Mutating a nanobody against an ASCH domain protein

The target is an ASCH domain-containing protein from Alphaproteobacteria, and the binder is a 122-residue nanobody. All structures and binding effects described here are computed; none is measured.

Target sequence: MADTIPAITVWQPWATLIALKLKPWEFRKWPAPKSLVGRRLAIHAGARPMKKDELKELLLMLRKEGEMGTGLEVEPSIELLERCLAGLALPLSHIVCTVRLGTPILASQLPARYVDSDRINHQMFAWPMEEVRALEPPVPATGAQGFWNWKGADAHG

Starting nanobody: QVQLQESGGGSVQAGGSLKLSCAASGRTFSTYDVGWFRQAPGQDREFVATILSNGFTLYADSVKGRFTISRDNAKNTGYLQMNSLKPEDTAVYYCAAYRDPRSLLRFRKDYWGQGTQVTVSS

In silico complex, binder last:
């Protein structure tokens, strides 16, 4: 108990995009608990493999809508995703970074360059992913829905 | 597809209780997360509580300690027990069924009920 960090599971490539500081907002249907705001949160890459159709669709959105449609830093994200389409494997079932969890806001309250009507229509909360610390190498872990406790915390921050 | 129908709304005095139900039909309910949201006139829809398919629960700070979310997968029904109601809880309450969207590029299809009115008088 004393040596755990709360963790959330994020599918690839989104987990690596957070770890590379290319995805400043994590979107969820629910806000983070107030007690976790300002604390370190482990970002766990889930077991789900990247799907090529989803990668191609994300690339299209980056090229057409930029930050507004994707919430991502455009050019470095395109570079990573093209490498993924070309065969780059990203970690699955691993903690890839820790972040400081900022105060969640509704998607409707995001800066204009990140506003996306689909996230607004689905009542999404945007969780700021601040002070990212990548883990090198990533650490194996089995994830869960919601928040879960990761016991590797003392060695990895 | 999933269709949702809320029930259990109504009028109560402050300090009273109501239990809302969210009956689902269609696909297997047990694989969906369930949420309750509310909307007062002139305001944005507000998160109230969620229960994920694995049983994880989370509450908005404004209702924590007073509201309890639960689900009965055998009956394809979610519940929101609302105790110690305050006039500020007056709103239309909406049930939603969704899957954890761990992919943020595109939302998976959410299903919403049509809402049930809760009115709390002083």
């Amino acid at each position: 108990m004393a040596d755990t960090i709360p963790a959330i599971t994020v599918w690839q490539p989104w987990a690596t995009l957070i770890a590379l500081k290319l995805k400043p907002w994590e979107f969820r249907k629910w806000p983070a608990p107030k007690s976790l705001v300002g604390r370190r949160l482990a970002i766990h890459a889930g077991a789900r493999p990247m799907k090529k159709d989803e990668l191609k669709e994300l690339l299209l959105m980056l090229r057409k809508e930029g930050e507004m449609g994707t919430g991502l830093e455009v050019e470095p994200s395109i570079e990573l995703l093209e490498r993924c389409l070309a065969g780059l494997a990203l970690p699955l079932s691993h903690i890839v970074c820790t972040v400081r969890l900022g105060t969640p806001i509704l998607a409707s309250q995001l800066p204009a360059r990140y506003v996306d009507s689909d996230r607004i229509n689905h009542q999404m909360f945007a969780w700021p992913m601040e002070e990212v610390r990548a883990l090198e190498p990533p650490v194996p872990a089995t994830g869960a829905q919601g928040f879960w406790n990761w016991k590797g915390a003392d060695a990895h921050g | 597809q999933v269709q949702l129908q809320e029930s259990g709304g109504g009028s109560v005095q402050a300090g009273g209780s109501l239990k809302l139900s969210c009956a689902a039909s269609g696909r297997t309910f047990s694989t969906y997360d369930v949420g309750w949201f509310r909307q007062a006139p002139g305001q944005d829809r507000e998160f109230v509580a969620t229960i994920l398919s694995n049983g994880f629960t989370l509450y908005a700070d404004s209702v924590k300690g007073r509201f309890t979310i639960s689900r009965d997968n055998a009956k394809n029904t979610g519940y929101l027990q609302m105790n110690s109601l305050k006039p500020e809880d007056t709103a239309v309450y909406y049930c939603a069924a969704y899957r954890d969207p761990r992919s943020l590029l595109r939302f998976r299809k959410d299903y919403w009920g049509q809402g049930t009115q809760v009115t709390v008088s002083s």

Numbering runs sequentially along each chain, without an antibody scheme. Residues belong to the binder unless marked as the target's.

The starting design lays CDR3 across target W11, W14 and the helix carrying target E57. It forms salt bridges from D100 to target R28, R106 to target E57 and D110 to target K29. CDR2 gathers around target Q145 and W30, while framework residues, including F37 and F47, cover the target loop from K29 to P31. This design is the first running best.

Is the D100W and L104Y mutant a gain or a loss for binding?

Result: A large predicted loss. D100 pairs with target R28, while L104 only grazes target W14 and R119. The mutant cannot be placed reliably on the target. Trading a salt bridge for a bulky ring is a plausible cause, but the two mutations are not separated.

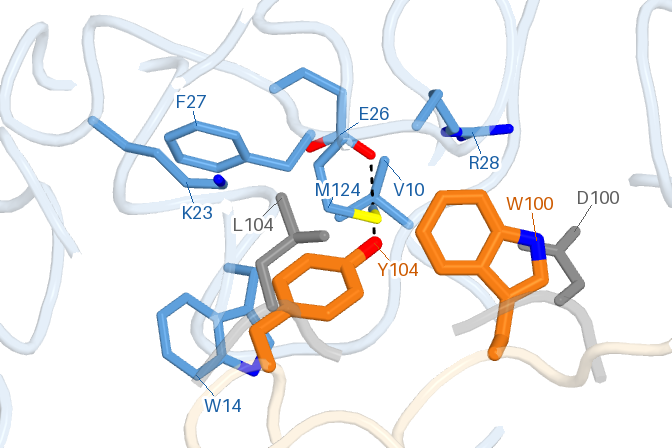
D100W and L104Y near target W14, R28 and M124, with old side chains gray, new ones orange and target residues blue. These views use one predicted model apiece and draw its polar contacts as dashes; only those that persist from model to model count as bonds in the text.

Does D33A together with L105Y help or hurt?

Result: It helps predicted binding, and both mutations enter the running best. A33 gives up a marginal contact with target Q145. L105 lies against target W14, E57, L58 and M61, whereas Y105 meets target E54 with a hydrogen bond, something a leucine side chain cannot offer. L104 now settles against target W14, and R106 switches its salt bridge from target E57 to E65. Either mutation could be responsible.

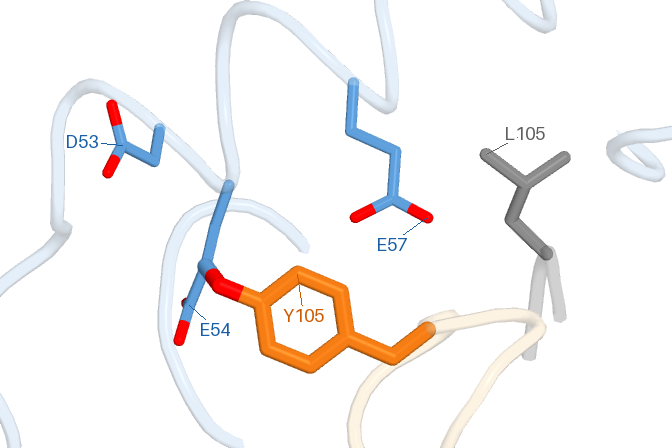
L105Y beside target D53, E54 and E57, with the old binder laid onto the new pose.

Good or bad for binding: Y98W?

Result: Neither, by prediction, so Y98 stays. Tyrosine rests against target K29 and W30, and tryptophan keeps only the lysine contact. F56 also leaves target W30. Either aromatic ring appears adequate beside the lysine's hydrocarbon stem.

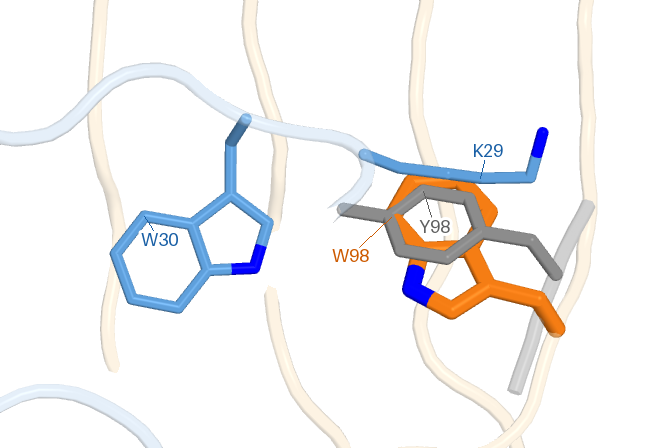
Y98W beside target K29 and W30.

How is binding affected by R102M with Y105K?

Result: Very negatively, in the prediction. R102 has no lasting partner in the running best, while Y105 hydrogen-bonds to target E54. Lysine might seem suited to that acid, yet no dependable binding arrangement emerges. Losing the tyrosine ring may matter, though the methionine could also contribute.

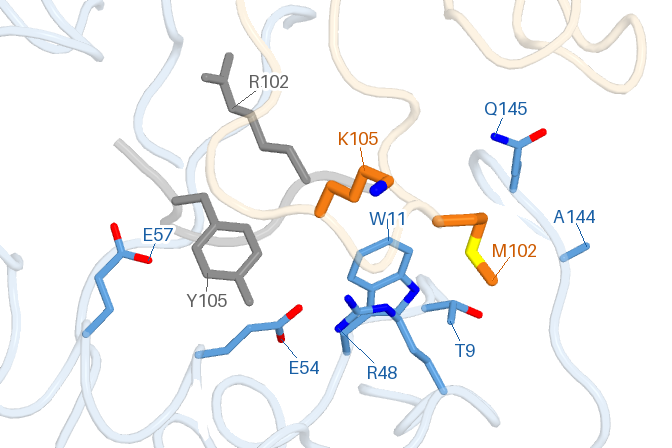
R102M and Y105K laid onto the earlier pose, near target W11, E54, E57 and Q145.

Would you expect D110G to stabilise or destabilise the complex?

Result: The modelled complex is destabilised. D110 makes a salt bridge with target K29 and a hydrogen bond with target H122, and glycine has no side chain to supply either. R102 gains contact with target T9, but N54 loses a hydrogen bond to the backbone of target Q145. The charge pair seems worth keeping.

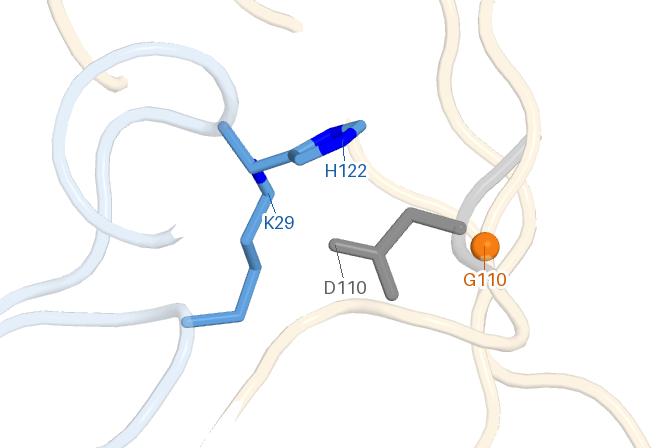
D110G beside target K29 and H122.

What does R108V do to the interaction with the target?

Result: Nothing notable; the predicted interaction holds, and the running best is unchanged. Arginine merely brushes target D118, and valine merely brushes target H122, which suggests that neither contributes much.

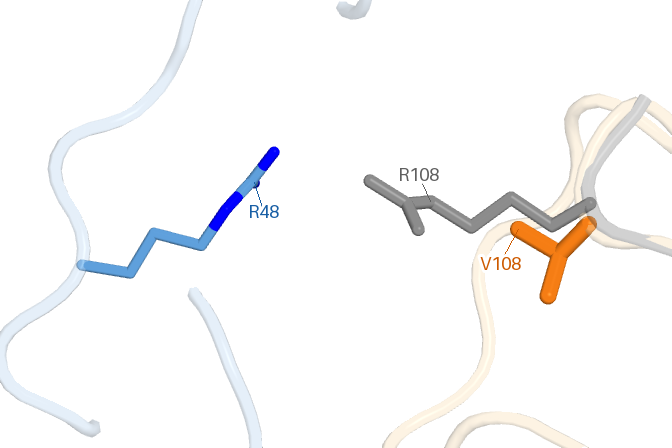
R108V shown with target R48.

Is the L58K mutant a gain or a loss for binding?

Result: A large computed loss. The binder's L58 nestles against target W30, P31 and P33, and with lysine there the nanobody finds no convincing placement. A tryptophan and two prolines make a nonpolar patch that probably cannot compensate a charged group for the water it sheds.

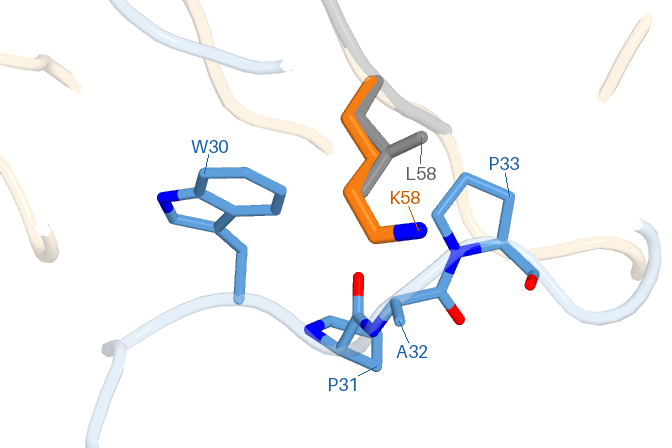
L58K laid onto the earlier pose, beside target W30, P31, A32 and P33.

Does R108D help or hurt?

Result: It helps greatly in the prediction and joins the running best. Arginine's faint contact with target D118 gives way to an equally faint one with target W11, which does not explain the gain. Elsewhere, S103 gains a hydrogen bond to target E54, L104 meets target E57, and Y105 meets target D118. Since valine changes little, removing arginine seems insufficient; aspartate may favor a better seating of CDR3.

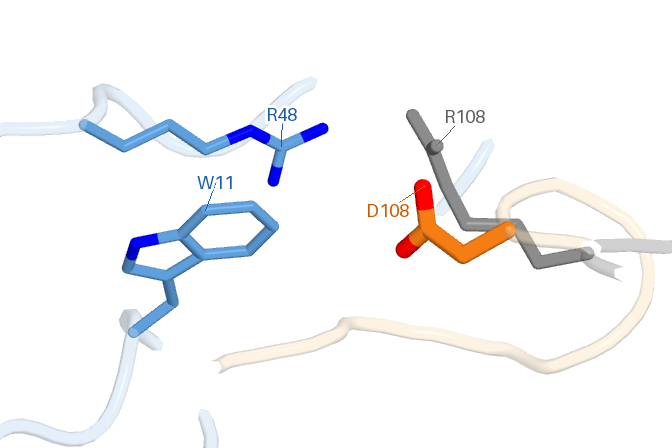
R108D shown with target W11 and R48.

Good or bad for binding: D100N with F107N?

Result: Very bad, as modelled. D100 holds target R28 by a salt bridge and hydrogen-bonds to target W30 and Q145, whereas neutral N100 has only a hydrogen bond to target R28. F107 lies along target D53, E54 and E57, but N107 hardly reaches the last of these. The bond from S103 to target E54 also disappears. Both positions lose contacts, so neither can take the blame alone.

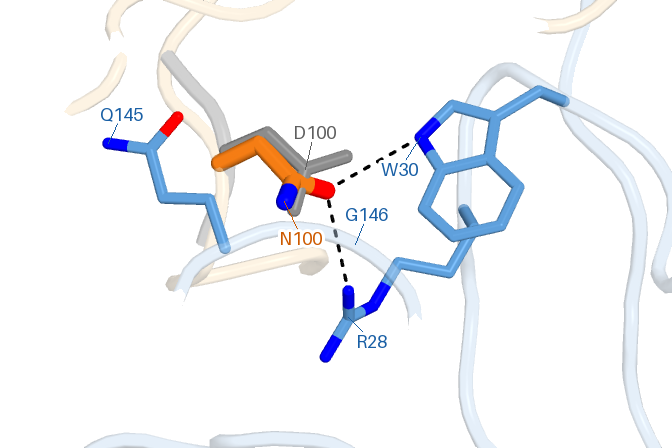
D100N among target R28, W30, Q145 and G146.

How is binding affected by S103R?

Result: Negatively, by a wide predicted margin. Serine fits against target W11 while hydrogen-bonding to target E54. Arginine could in principle pair with that acid, but the mutant yields no trustworthy complex, perhaps because the site is too cramped.

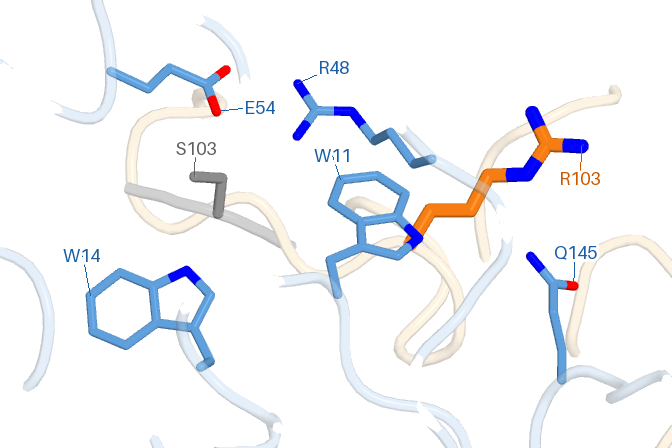
S103R laid onto the earlier pose, near target W11, W14, R48 and E54.

Would you expect S103F with F107Y to stabilise or destabilise the complex?

Result: It is predicted to be strongly destabilised. F103 replaces the small residue between target W11 and E54 with a ring, and Y107 adds a hydroxyl to the ring lying along target D53, E54 and E57. The mutant's placement is too uncertain to read contacts from. Crowding at 103 would agree with S103R, but F107Y is not tested alone.

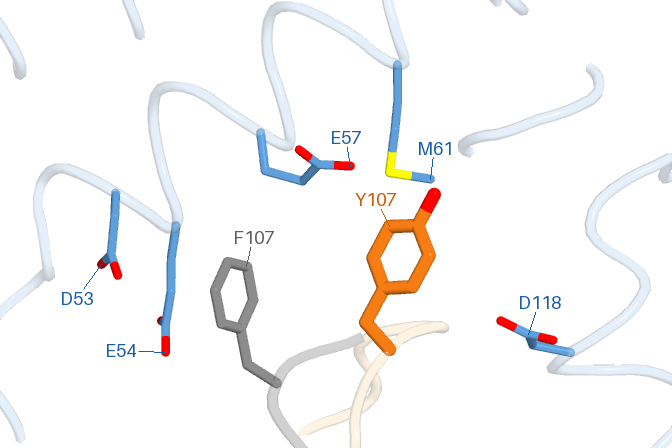
F107Y laid onto the earlier pose, near target D53, E54, E57, M61 and D118.

What does S53R with F107D do to the interaction?

Result: It greatly loosens the predicted interaction, leaving no credible bound arrangement. In the running best, S53 hydrogen-bonds to target Q145 and F107 covers target D53, E54 and E57. Aspartate would likely be repelled by those acids, and arginine may disturb the CDR2 bonds; their shares are unknown.

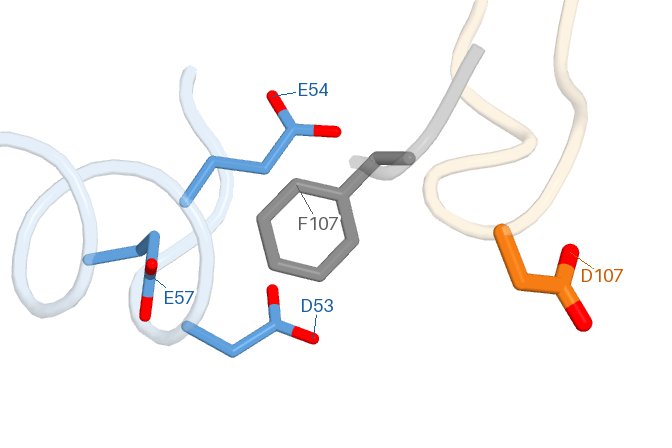
F107D laid onto the earlier pose, beside target D53, E54 and E57.

Is the S103I mutant a gain or a loss for binding?

Result: A large loss is predicted. Isoleucine still touches target W11 but cannot make serine's hydrogen bond to target E54. D100 also loses its hydrogen bonds to target W30 and Q145, and F37 leaves target K29. Together with the arginine and phenylalanine mutants, this suggests that position 103 needs a small polar side chain.

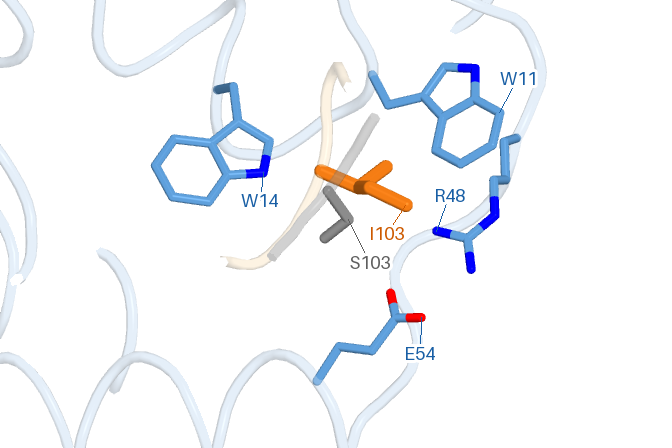
S103I among target W11, W14, R48 and E54.

Does R102T help or hurt?

Result: It helps computed binding and is carried into the running best. R102 sits close to the like charge of target K29, and neutral threonine plausibly relieves that repulsion while only skimming target W11, W14 and Q123. F37 gains contact with target M124, P101 with target T9 and L104 with target D118, although other contacts lapse, including that of R45 with target Q123.

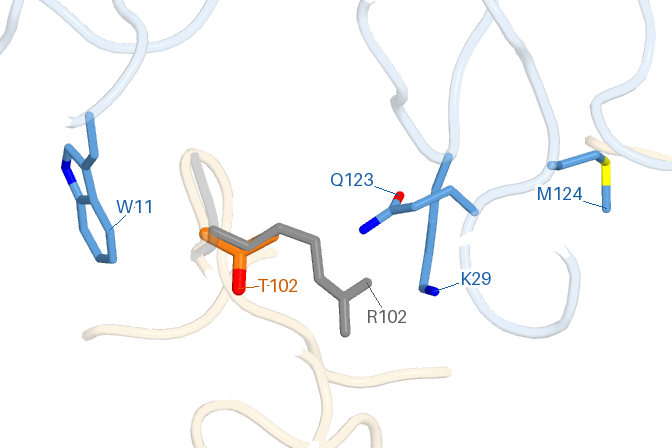
R102T near target W11, K29, Q123 and M124.

Good or bad for binding: Y98L with P101L?

Result: Very bad, by prediction. L98 keeps tyrosine's contact with target K29 and adds target W30, while L101 keeps target W11 but loses target T9. The whole nanobody shifts: F37 leaves target K29 and M124, and L52 leaves target Q145. New salt bridges from R106 to target E65 and D116 do not compensate. Proline's rigidity may shape CDR3, though losing the ring at 98 could matter too.

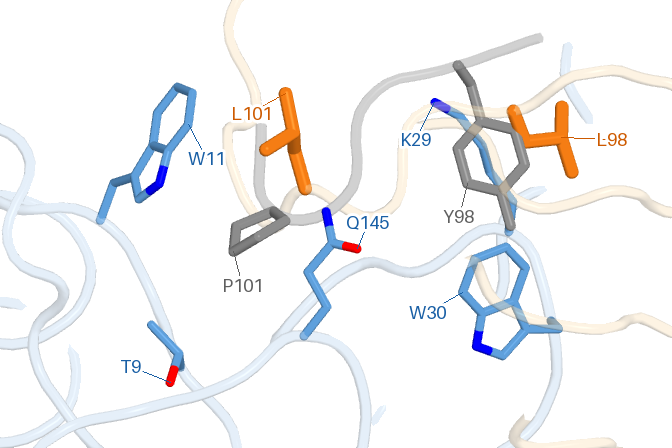
Y98L and P101L near target T9, W11, K29, W30 and Q145.

How is binding affected by T102L?

Result: Negatively, as computed. Like threonine, leucine makes only glancing contact with target W11 and W14. However, the contacts that F37, P101 and L104 gain with R102T all vanish. Being uncharged is apparently not the whole story, and a smaller or more polar residue may let its neighbours settle.

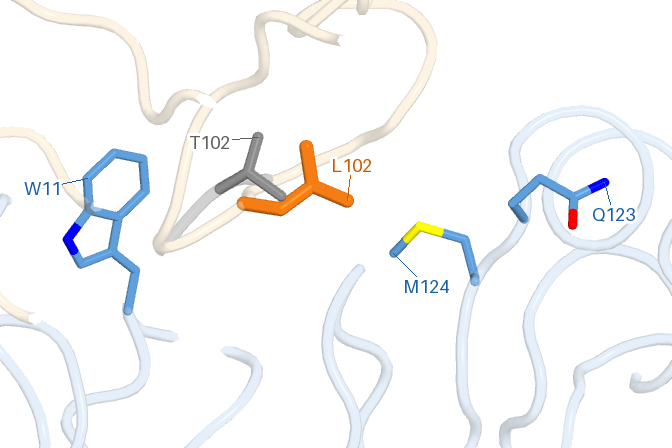
T102L near target W11, Q123 and M124.

Would you expect L52Q with N54Q to stabilise or destabilise the complex?

Result: The predicted complex is destabilised. Both glutamines still lie against target Q145, as L52 and N54 do, but position 54 loses its side-chain hydrogen bond to that residue's backbone. D100 also loses its backbone bond to target Q145. Glutamine may be too long at 54, although the effect of L52Q cannot be separated.

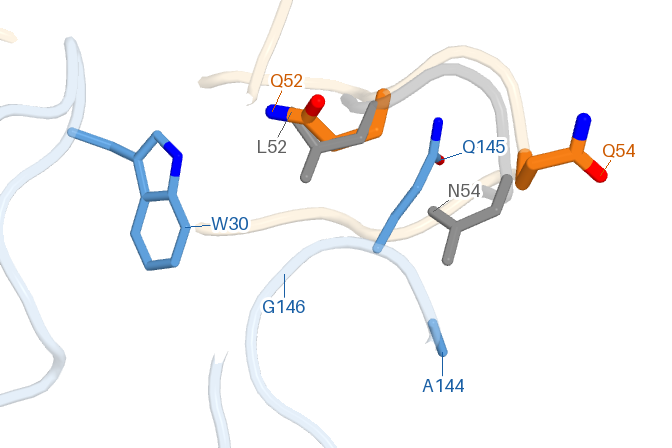
L52Q and N54Q near target W30, A144, Q145 and G146.

Which design is best overall? It is the one carrying D33A, R102T, L105Y and R108D, which is predicted to bind far better than the start and has a confidently modelled interface.

Final nanobody: QVQLQESGGGSVQAGGSLKLSCAASGRTFSTYAVGWFRQAPGQDREFVATILSNGFTLYADSVKGRFTISRDNAKNTGYLQMNSLKPEDTAVYYCAAYRDPTSLYRFDKDYWGQGTQVTVSS

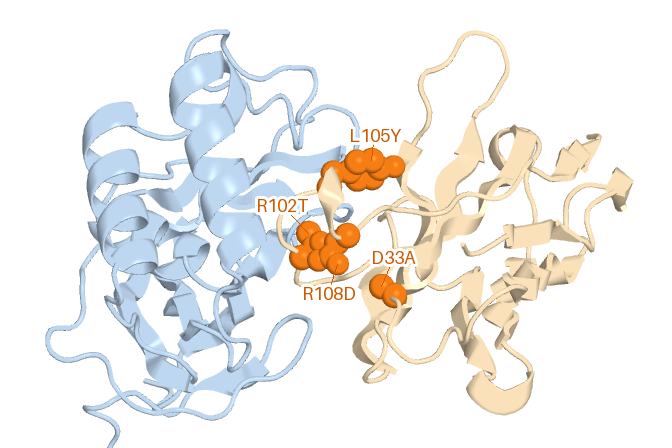
The final complex, with the target pale blue, the binder pale orange and the side chains changed from the start as orange spheres.

What does this target want from a binder? The predictions favor acids facing its basic loop, with D100 at target R28 and D110 at target K29. They favor nonpolar cover for target W30, P31 and P33, supplied by binder F47, F56 and L58, and short hydrogen-bonding residues, S53 and N54, at target Q145.

Within CDR3, they favor an aromatic ring at 98 and a compact run of P101, T102 and S103 near target W11, with the serine bonding to target E54. Along the target's acidic helix, L104 and F107 provide nonpolar surface and R106 pairs with target E57, while Y105 ends up beside target D118 and H122. Aspartate is preferred at 108 despite making little direct contact.

The predictions argue against bulk at 103, arginine or leucine at 102, lysine at 58 and removal of the acid at 110. Less certainly, because the evidence comes from paired mutations, they also discourage replacing D100, P101 or F107.